# Sequence edits at a nanobody interface with a bacterial oxidoreductase subunit

The target is a bacterial NADH:ubiquinone oxidoreductase 30 kDa subunit domain-containing protein.

Target sequence: MIKIEVSLENVRDKIKEFYKEKEWHFLTLNGVALEDNKVEIQWIFSKYEAMDEVVVFYAKIKYSEIVPSIVDIIPSAIISQREIVDMFGVEVEGSEKGLYLDEDSELRPLSCTVN

Starting nanobody, numbered sequentially rather than by an antibody scheme: EVQLVESGGGLVEAGGSLRLSCVASGLTFSSYIMAWFRQVPGQEREFVSHIAPGRDHPYYADSVKGRFTISRDNAKNAMYLQMNELKPDDTAVYYCAADRIFSPSLLLSPGYEFWGQGTQVTVSS

The two are predicted to dock like this:
């Protein structure tokens, strides 16, 4: 496992340079609670051909800071971003709590359901 | 030594309310995710609710959403579960748990770092 410290200002550029869709699988956006009202945010990748090869980009931030979105780089990251917001209250740019209806709209358009 | 001590369990009629408390010692309480789990004999522990540190952000299992409210008081090292509109299916031993990991894919209900001894909640019909 390789850990790479990043900042919120450079993490998008670091991931953009690193990520090759055919080589790396984005596993999840994770968090670890720290002391002094801080959290370590982790972007976790594994290699498709060697799943025990793991790369973790991490940043230690305050809960008040807004995590940049990487969905434009890695579309599948939207799931992990929405989950960490909804379950733990971490703020991610463009991922708002309570937008579950938009996912239902893609699978089951609101015009087709009564709710 | 870390200790989590639950209290507030008891017998209540269906539709009634109970308030559970969990008092923690031996850890930096404000830095932990605090959670409630419950267990019926012969079944695995079931996630009920947790409250994340920092913003005190709550999260609930679908089966209790709208009826239960989790809260925390960092000054008292205490977490609470207000349980309203109780149903016989809510009958279980309720456990307090503590961890620091924010993993949305956590299928690790027994994977919390620290656990209490539990308090019995019985809901009669």
């Amino acid at each position: 496992m390789i850990k790479i410290e990043v900042s919120l200002e450079n993490v998008r550029d670091k991931i953009k340079e690193f990520y090759k869709e055919k080589e790396w699988h984005f596993l999840t956006l994770n968090g670890v609670a720290l002391e002094d009202n801080k959290v370590e945010i982790q972007w976790i990748f594994s290699k498709y051909e060697a799943m025990d090869e793991v790369v973790v980009f991490y940043a230690k931030i305050k809960y008040s800071e807004i995590v940049p979105s990487i969905v434009d780089i890695i579309p599948s990251a939207i799931i992990s971003q929405r989950e960490i917001v909804d379950m733990f209250g971490v703020e991610v740019e463009g991922s708002e709590k309570g937008l579950y209806l938009d996912e239902d709209s893609e699978l089951r358009p609101l015009s087709c359901t009564v709710n | 030594e870390v200790q989590l001590v639950e209290s507030g369990g008891g017998l209540v009629e269906a539709g009634g309310s109970l308030r559970l408390s969990c008092v923690a010692s031996g850890l930096t309480f404000s830095s932990y995710i605090m959670a409630w789990f419950r267990q019926v004999p012969g079944q695995e522990r079931e996630f009920v609710s947790h409250i994340a540190p920092g913003r005190d952000h709550p999260y609930y299992a679908d089966s209790v959403k709208g009826r239960f409210t989790i809260s925390r008081d960092n000054a008292k090292n205490a977490m609470y579960l207000q349980m309203n509109e109780l149903k016989p299916d809510d009958t279980a031993v309720y456990y307090c748990a503590a961890d620091r990991i924010f993993s949305p894919s956590l299928l690790l209900s027994p994977g919390y770092e620290f656990w209490g001894q539990g308090t019995q909640v019985t809901v009669s019909s």

All structures and changes in binding described here are computational predictions, not laboratory measurements.

(1) Editing the nanobody's Ser31 to Met in CDR1, with Gly54 to Lys and His57 to Met in CDR2, is predicted to diminish binding greatly. In the starting design, His57 hydrogen-bonds to the backbone of target Asp86 and lies against Met87, Phe88, Gly89 and Lys97, while Ser31 meets target Glu35. Losing the histidine may matter, but the variant cannot be placed reliably, so the cause is unresolved. The starting design remains the baseline.

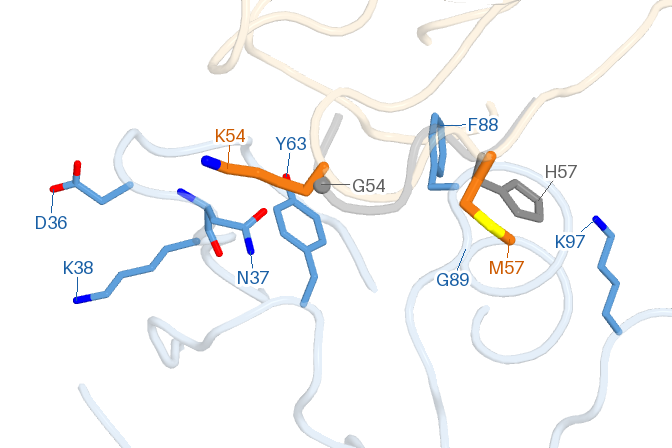
His57 to Met and Gly54 to Lys, overlaid on the baseline pose near target Asn37, Tyr63 and Phe88, with old side chains gray, new ones orange and target residues blue. Each close-up shows one of several predicted models, with close polar atoms joined by dashes; only those that persist from model to model count as bonds in the text.

(2) With Ser31 to Ala, Ala52 to Asp and Arg100 to Gly, predicted affinity falls sharply. No dependable complex emerges. In the baseline, Ala52 of CDR2 rests on target Phe88, and Arg100 of CDR3 pairs its backbone with that of target Ala33. Aspartate could bury a charge beside the aromatic ring, and glycine could loosen the pairing.

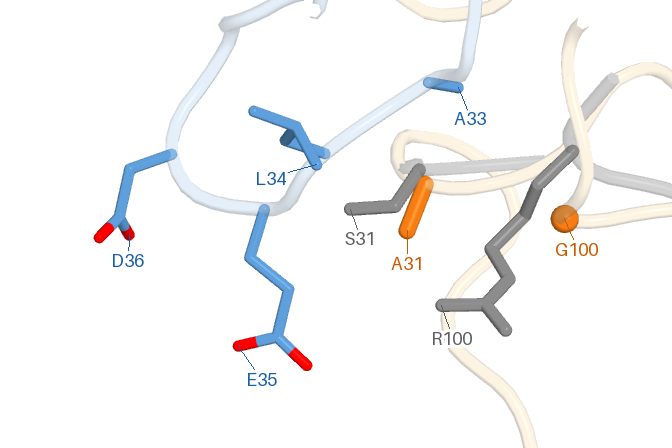
Arg100 to Gly and Ser31 to Ala, overlaid on the baseline pose near target Ala33 and Glu35.

(3) The variant carrying Ala52 to Trp, Arg100 to Met and Phe102 to Leu is far less likely to bind, by the model. Baseline Phe102, in CDR3, forms a backbone hydrogen bond with target Gly31 and sits among Ala33, Val39, Tyr63, Phe88 and Val90. Leucine may fit this hydrophobic pocket poorly, or tryptophan may crowd target Phe88; the pose is too uncertain to tell.

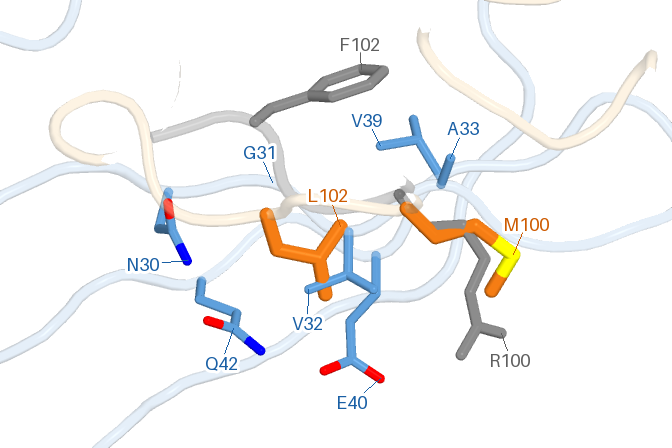
Phe102 to Leu and Arg100 to Met, overlaid on the baseline pose near target Gly31, Ala33 and Val39.

(4) Combining Ile33 to Val, His57 to Tyr and Ser103 to Gly gives a nanobody predicted to bind worse. Tyrosine preserves the hydrogen bond to target Asp86, but the shorter valine in CDR1 scarcely reaches target Phe88. The binder also moves, separating Ser31 from target Glu35. Thinner cover over the phenylalanine is one possible cause.

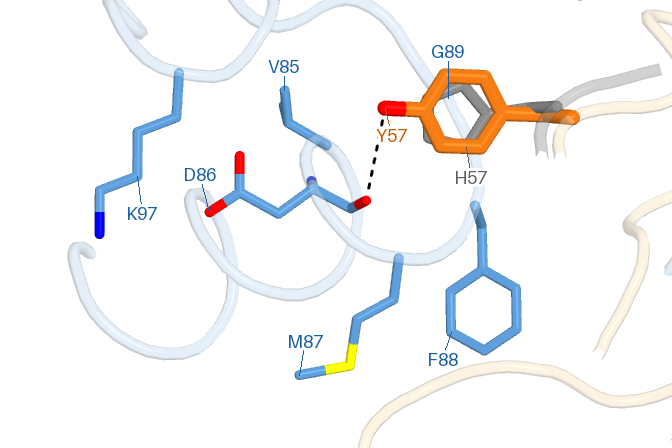
His57 to Tyr beside target Asp86, Met87 and Phe88.

(5) Ala52 to Trp, Arg55 to Phe and Pro104 to Arg together lower predicted affinity steeply. Phenylalanine cannot reproduce the salt bridge from Arg55 to target Glu91, and arginine replaces a compact ring seated against target Glu83, Met87 and Phe88. Without a trustworthy pose, neither loss can be separated from the added bulk at binder position 52.

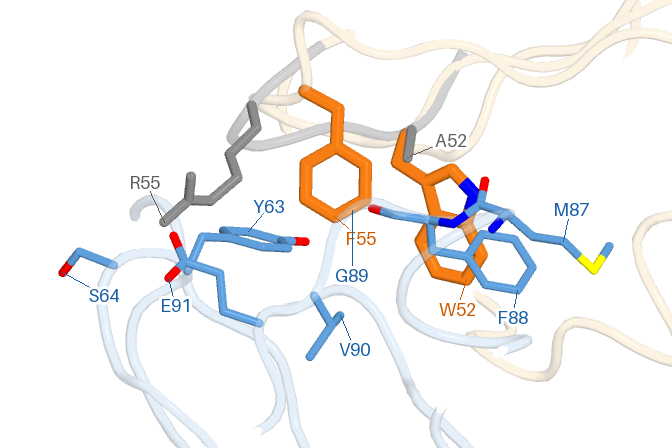
Arg55 to Phe and Ala52 to Trp, overlaid on the baseline pose near target Tyr63, Phe88 and Glu91.

(6) The variant carrying Phe29 to Val, Ser31 to Asn and Pro58 to Thr is predicted to bind better. Asn31 meets target Glu35 as serine did, and the other two positions have no stable contact before or after. New packing appears elsewhere, with His50, Pro53 and Phe102 reaching target Met87, Tyr63 and Ile84, respectively. The edits may therefore help the loops settle, although none can be credited alone. All three enter the baseline.

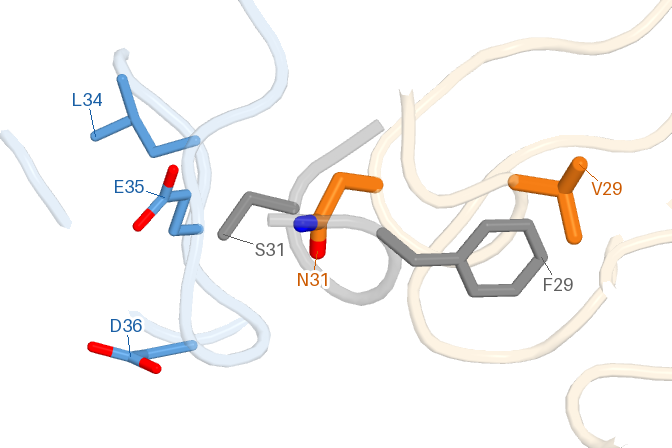
Ser31 to Asn and Phe29 to Val, with target Leu34, Glu35 and Asp36.

(7) Thr58 to Lys leaves predicted affinity essentially unchanged. The pose moves, but neither side chain engages the target consistently, which probably explains the tolerance at this CDR2 position. Threonine is retained.

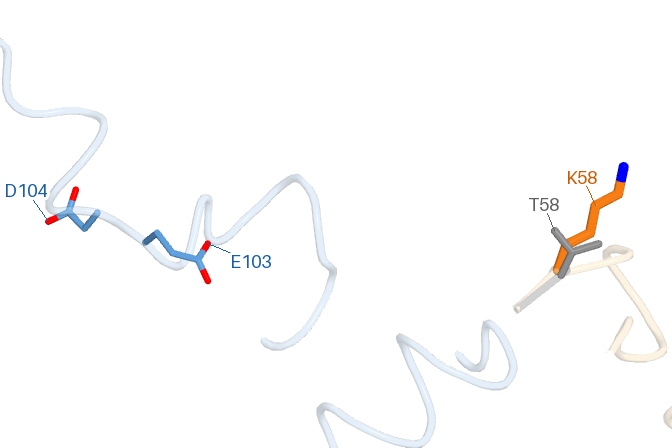
Thr58 to Lys, with target Glu103 and Asp104.

(8) With Pro53 to Leu in CDR2, the nanobody is predicted to bind much more weakly. Leucine still meets target Tyr63, but the binder reorients: His50 and Ala52 leave target Phe88, and His57 loses its hydrogen bond to target Asp86. New hydrogen bonds elsewhere apparently do not compensate. Proline's constrained backbone may hold the loop in a shape that covers the hydrophobic surface.

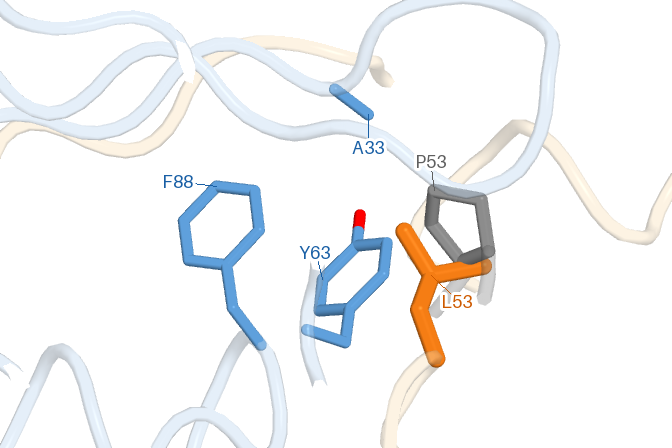
Pro53 to Leu beside target Ala33, Tyr63 and Phe88.

(9) Ala52 to Pro, Gly54 to Trp and Tyr59 to Asp, all in CDR2, are predicted to diminish binding severely. The model finds no convincing arrangement. Baseline Tyr59 lies across target Asp86 and Met87, so aspartate could both remove packing and bring like charges together, while the other edits might distort the loop.

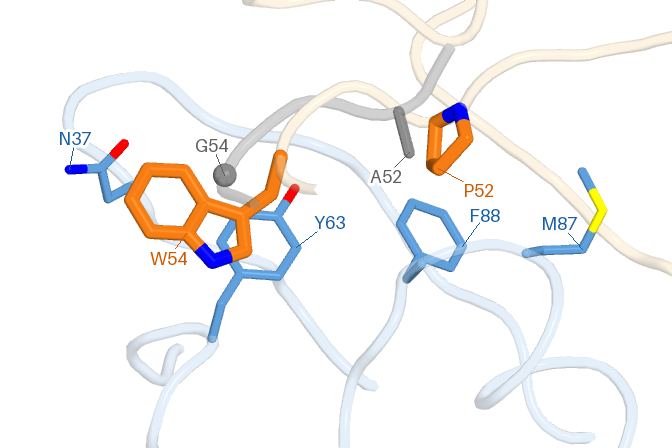
Gly54 to Trp and Ala52 to Pro, with target Asn37, Tyr63 and Phe88.

(10) Phe102 to Trp causes a large fall in predicted affinity. The bigger ring still reaches target Ile84 and Phe88 but leaves Ala33, Val39, Tyr63 and Val90, and the backbone hydrogen bond to target Gly31 disappears as the binder shifts. Tryptophan seems too large to occupy the pocket while the backbones stay paired.

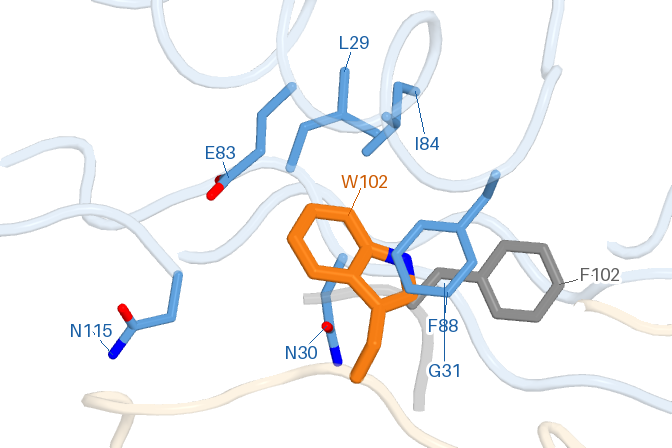
Phe102 to Trp beside target Gly31, Glu83, Ile84 and Phe88.

(11) Ser103 to Pro in CDR3 makes binding far less likely, by the model. Proline rests against target Phe88, which serine only grazed, but the pose changes and binder Leu107 loses target Met87. Restricting the backbone here may cost more than the local contact provides.

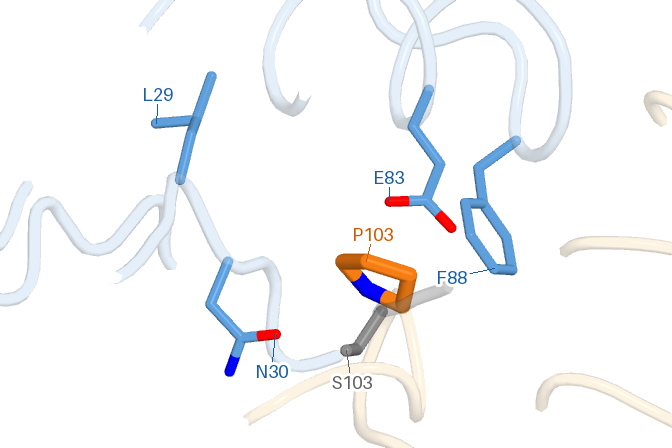
Ser103 to Pro beside target Asn30, Glu83 and Phe88.

(12) Combining Pro53 to Gly, Arg55 to Lys and Thr58 to Val yields a variant predicted to bind much worse. Lysine keeps the positive charge but not the salt bridge to target Glu91, and packing against target Tyr63 fades at both 53 and 55. In the altered pose, CDR3 also loses contacts with target Ala33 and Val39, suggesting that disturbing CDR2 can unseat its neighbour.

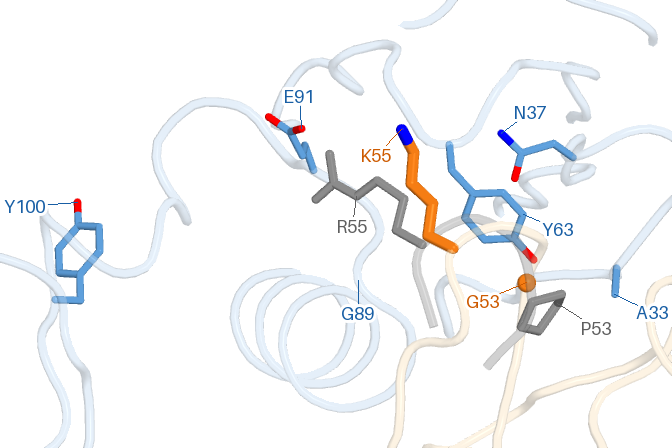
Arg55 to Lys and Pro53 to Gly, with target Asn37, Tyr63 and Glu91.

(13) Phe102 to Met is predicted to boost binding. Methionine keeps the backbone hydrogen bond to target Gly31 and the packing with Val39, Tyr63 and Phe88, while giving up Ala33, Ile84 and Val90. The contacts alone thus do not explain the gain; a flexible, unbranched side chain may fit the pocket with less strain. Met102 joins the baseline.

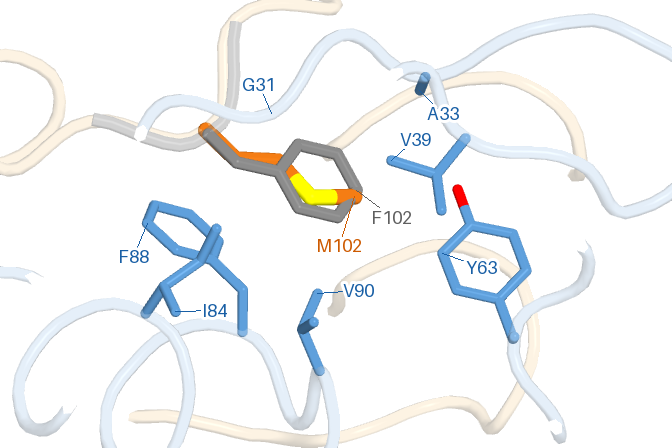
Phe102 to Met among target Gly31, Val39, Tyr63 and Phe88.

(14) With Tyr59 to His, Ser103 to Val and Pro104 to Gly, predicted affinity drops sharply. The binder is displaced, His59 gives up tyrosine's hold on target Asp86 and Met87, and Gly104 lacks proline's contacts with target Glu83 and Met87. Two loops loosening from the same helix probably outweighs the packing of Val103 on target Asn30.

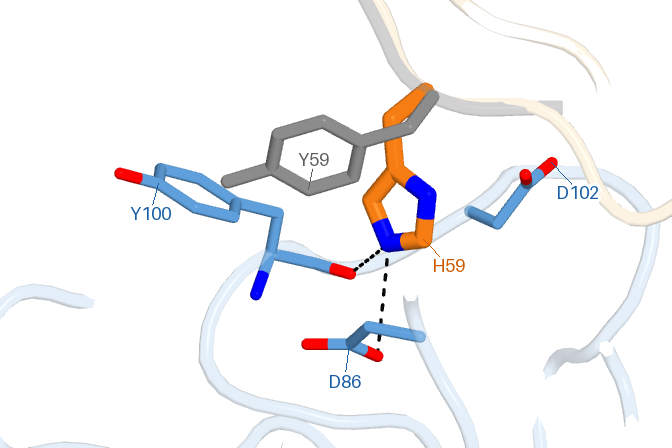
Tyr59 to His, with the baseline binder overlaid on the new pose near target Asp86, Tyr100 and Asp102.

(15) A nanobody bearing Ile33 to Thr, Pro53 to Asp and Arg100 to Tyr is predicted to bind far more weakly. The first two edits put polar groups where nonpolar side chains met target Phe88 and Tyr63. That mismatch is a plausible cause, but no reliable structure supports it.

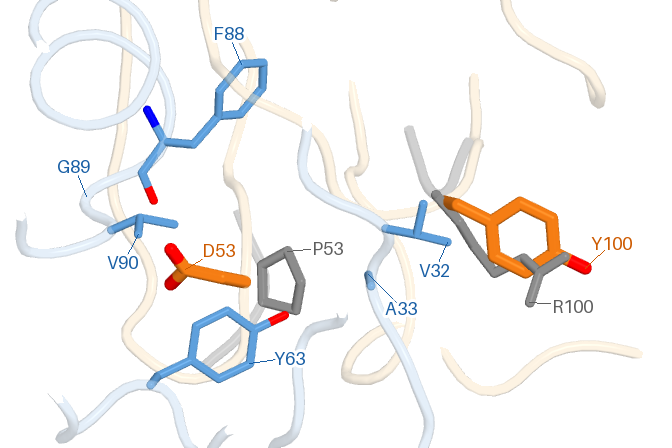
Arg100 to Tyr and Pro53 to Asp, overlaid on the baseline pose near target Ala33, Tyr63 and Phe88.

(16) Ile33 to Val, Met102 to Phe and Leu106 to Ser together are predicted to diminish binding. Val33 still contacts target Phe88, whereas Ser106 in CDR3 loses leucine's contact with that ring. Undoing the edit of variant 13 probably contributes, so the cost of the other two is unclear.

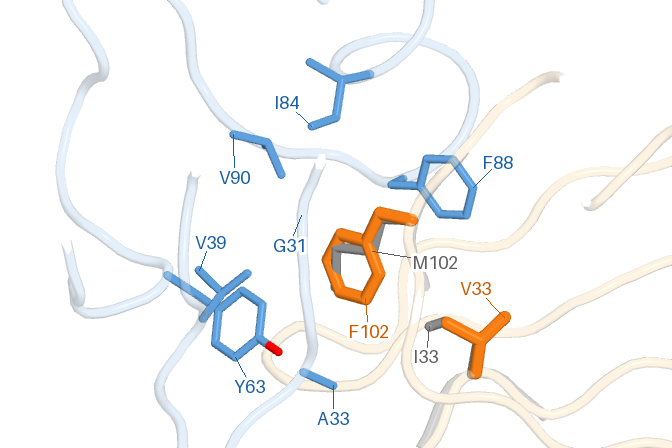
Met102 to Phe and Ile33 to Val among target Val39, Tyr63 and Phe88.

(17) With Ile101 to Leu, the nanobody is predicted to bind about as well as before. This CDR3 side chain trades target Val32 for Asn30 along the same strand, apparently an even exchange. The baseline keeps isoleucine.

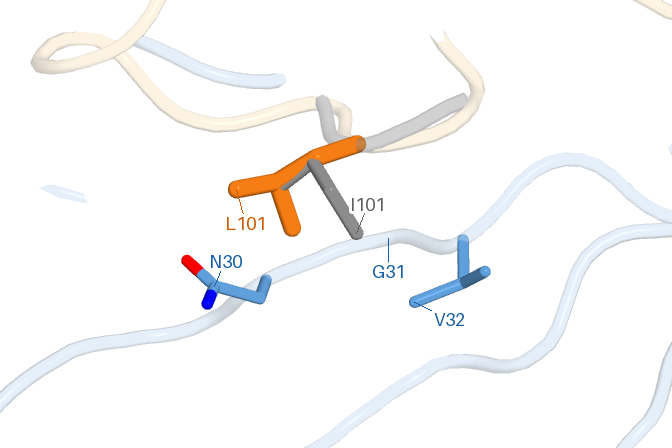
Ile101 to Leu beside target Asn30, Gly31 and Val32.

(18) Tyr59 to His, made alone, lowers predicted affinity. The smaller, more polar ring loses target Asp86 and only brushes Met87, suggesting that tyrosine's reach helps CDR2 cover this helix. The edit is not kept.

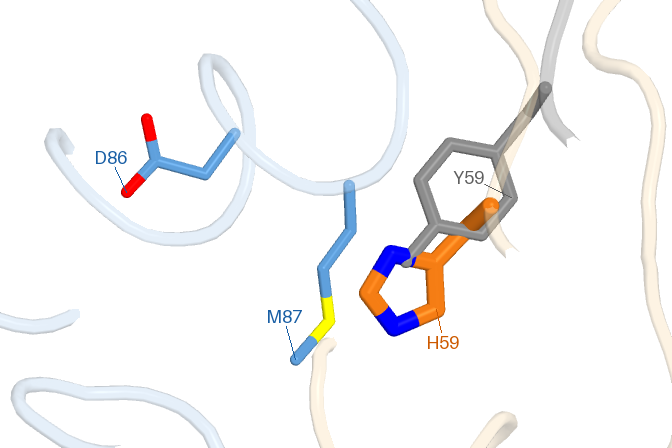
Tyr59 to His beside target Asp86 and Met87.

The best design overall is variant 13, which carries Phe29 to Val, Ser31 to Asn, Pro58 to Thr and Phe102 to Met. Its interface is modelled with confidence, and it is predicted to bind much more tightly than the starting nanobody.

Final sequence: EVQLVESGGGLVEAGGSLRLSCVASGLTVSNYIMAWFRQVPGQEREFVSHIAPGRDHTYYADSVKGRFTISRDNAKNAMYLQMNELKPDDTAVYYCAADRIMSPSLLLSPGYEFWGQGTQVTVSS

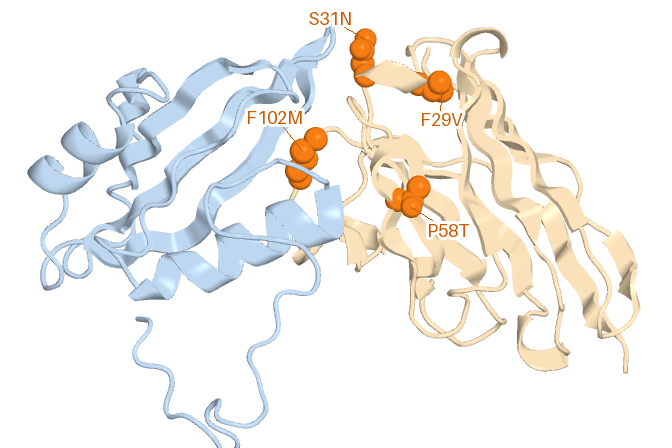
The final complex, with the target pale blue, the binder pale orange and side chains that differ from the start as orange spheres.

The predictions favor a binder that surrounds target Met87 and Phe88 with closely fitting, mostly nonpolar or aromatic side chains: Ile33, His50, a small Ala52, Tyr59, Pro104, Leu106 and Leu107. In CDR3, they favor backbone pairing from positions 100 and 102 to target Ala33 and Gly31, with methionine preferred over phenylalanine at 102. In CDR2, the best design retains Pro53 against target Tyr63, Arg55 bridging to target Glu91, and hydrogen bonds from His50 and His57 to the target backbone. Binder positions 58 and 101 tolerate lysine and leucine, respectively.

Single edits argue against leucine at binder position 53, histidine at 59, tryptophan at 102 and proline at 103. Bulk or charge at 52 and smaller side chains at 33 also look unfavorable, although that evidence comes only from combined edits.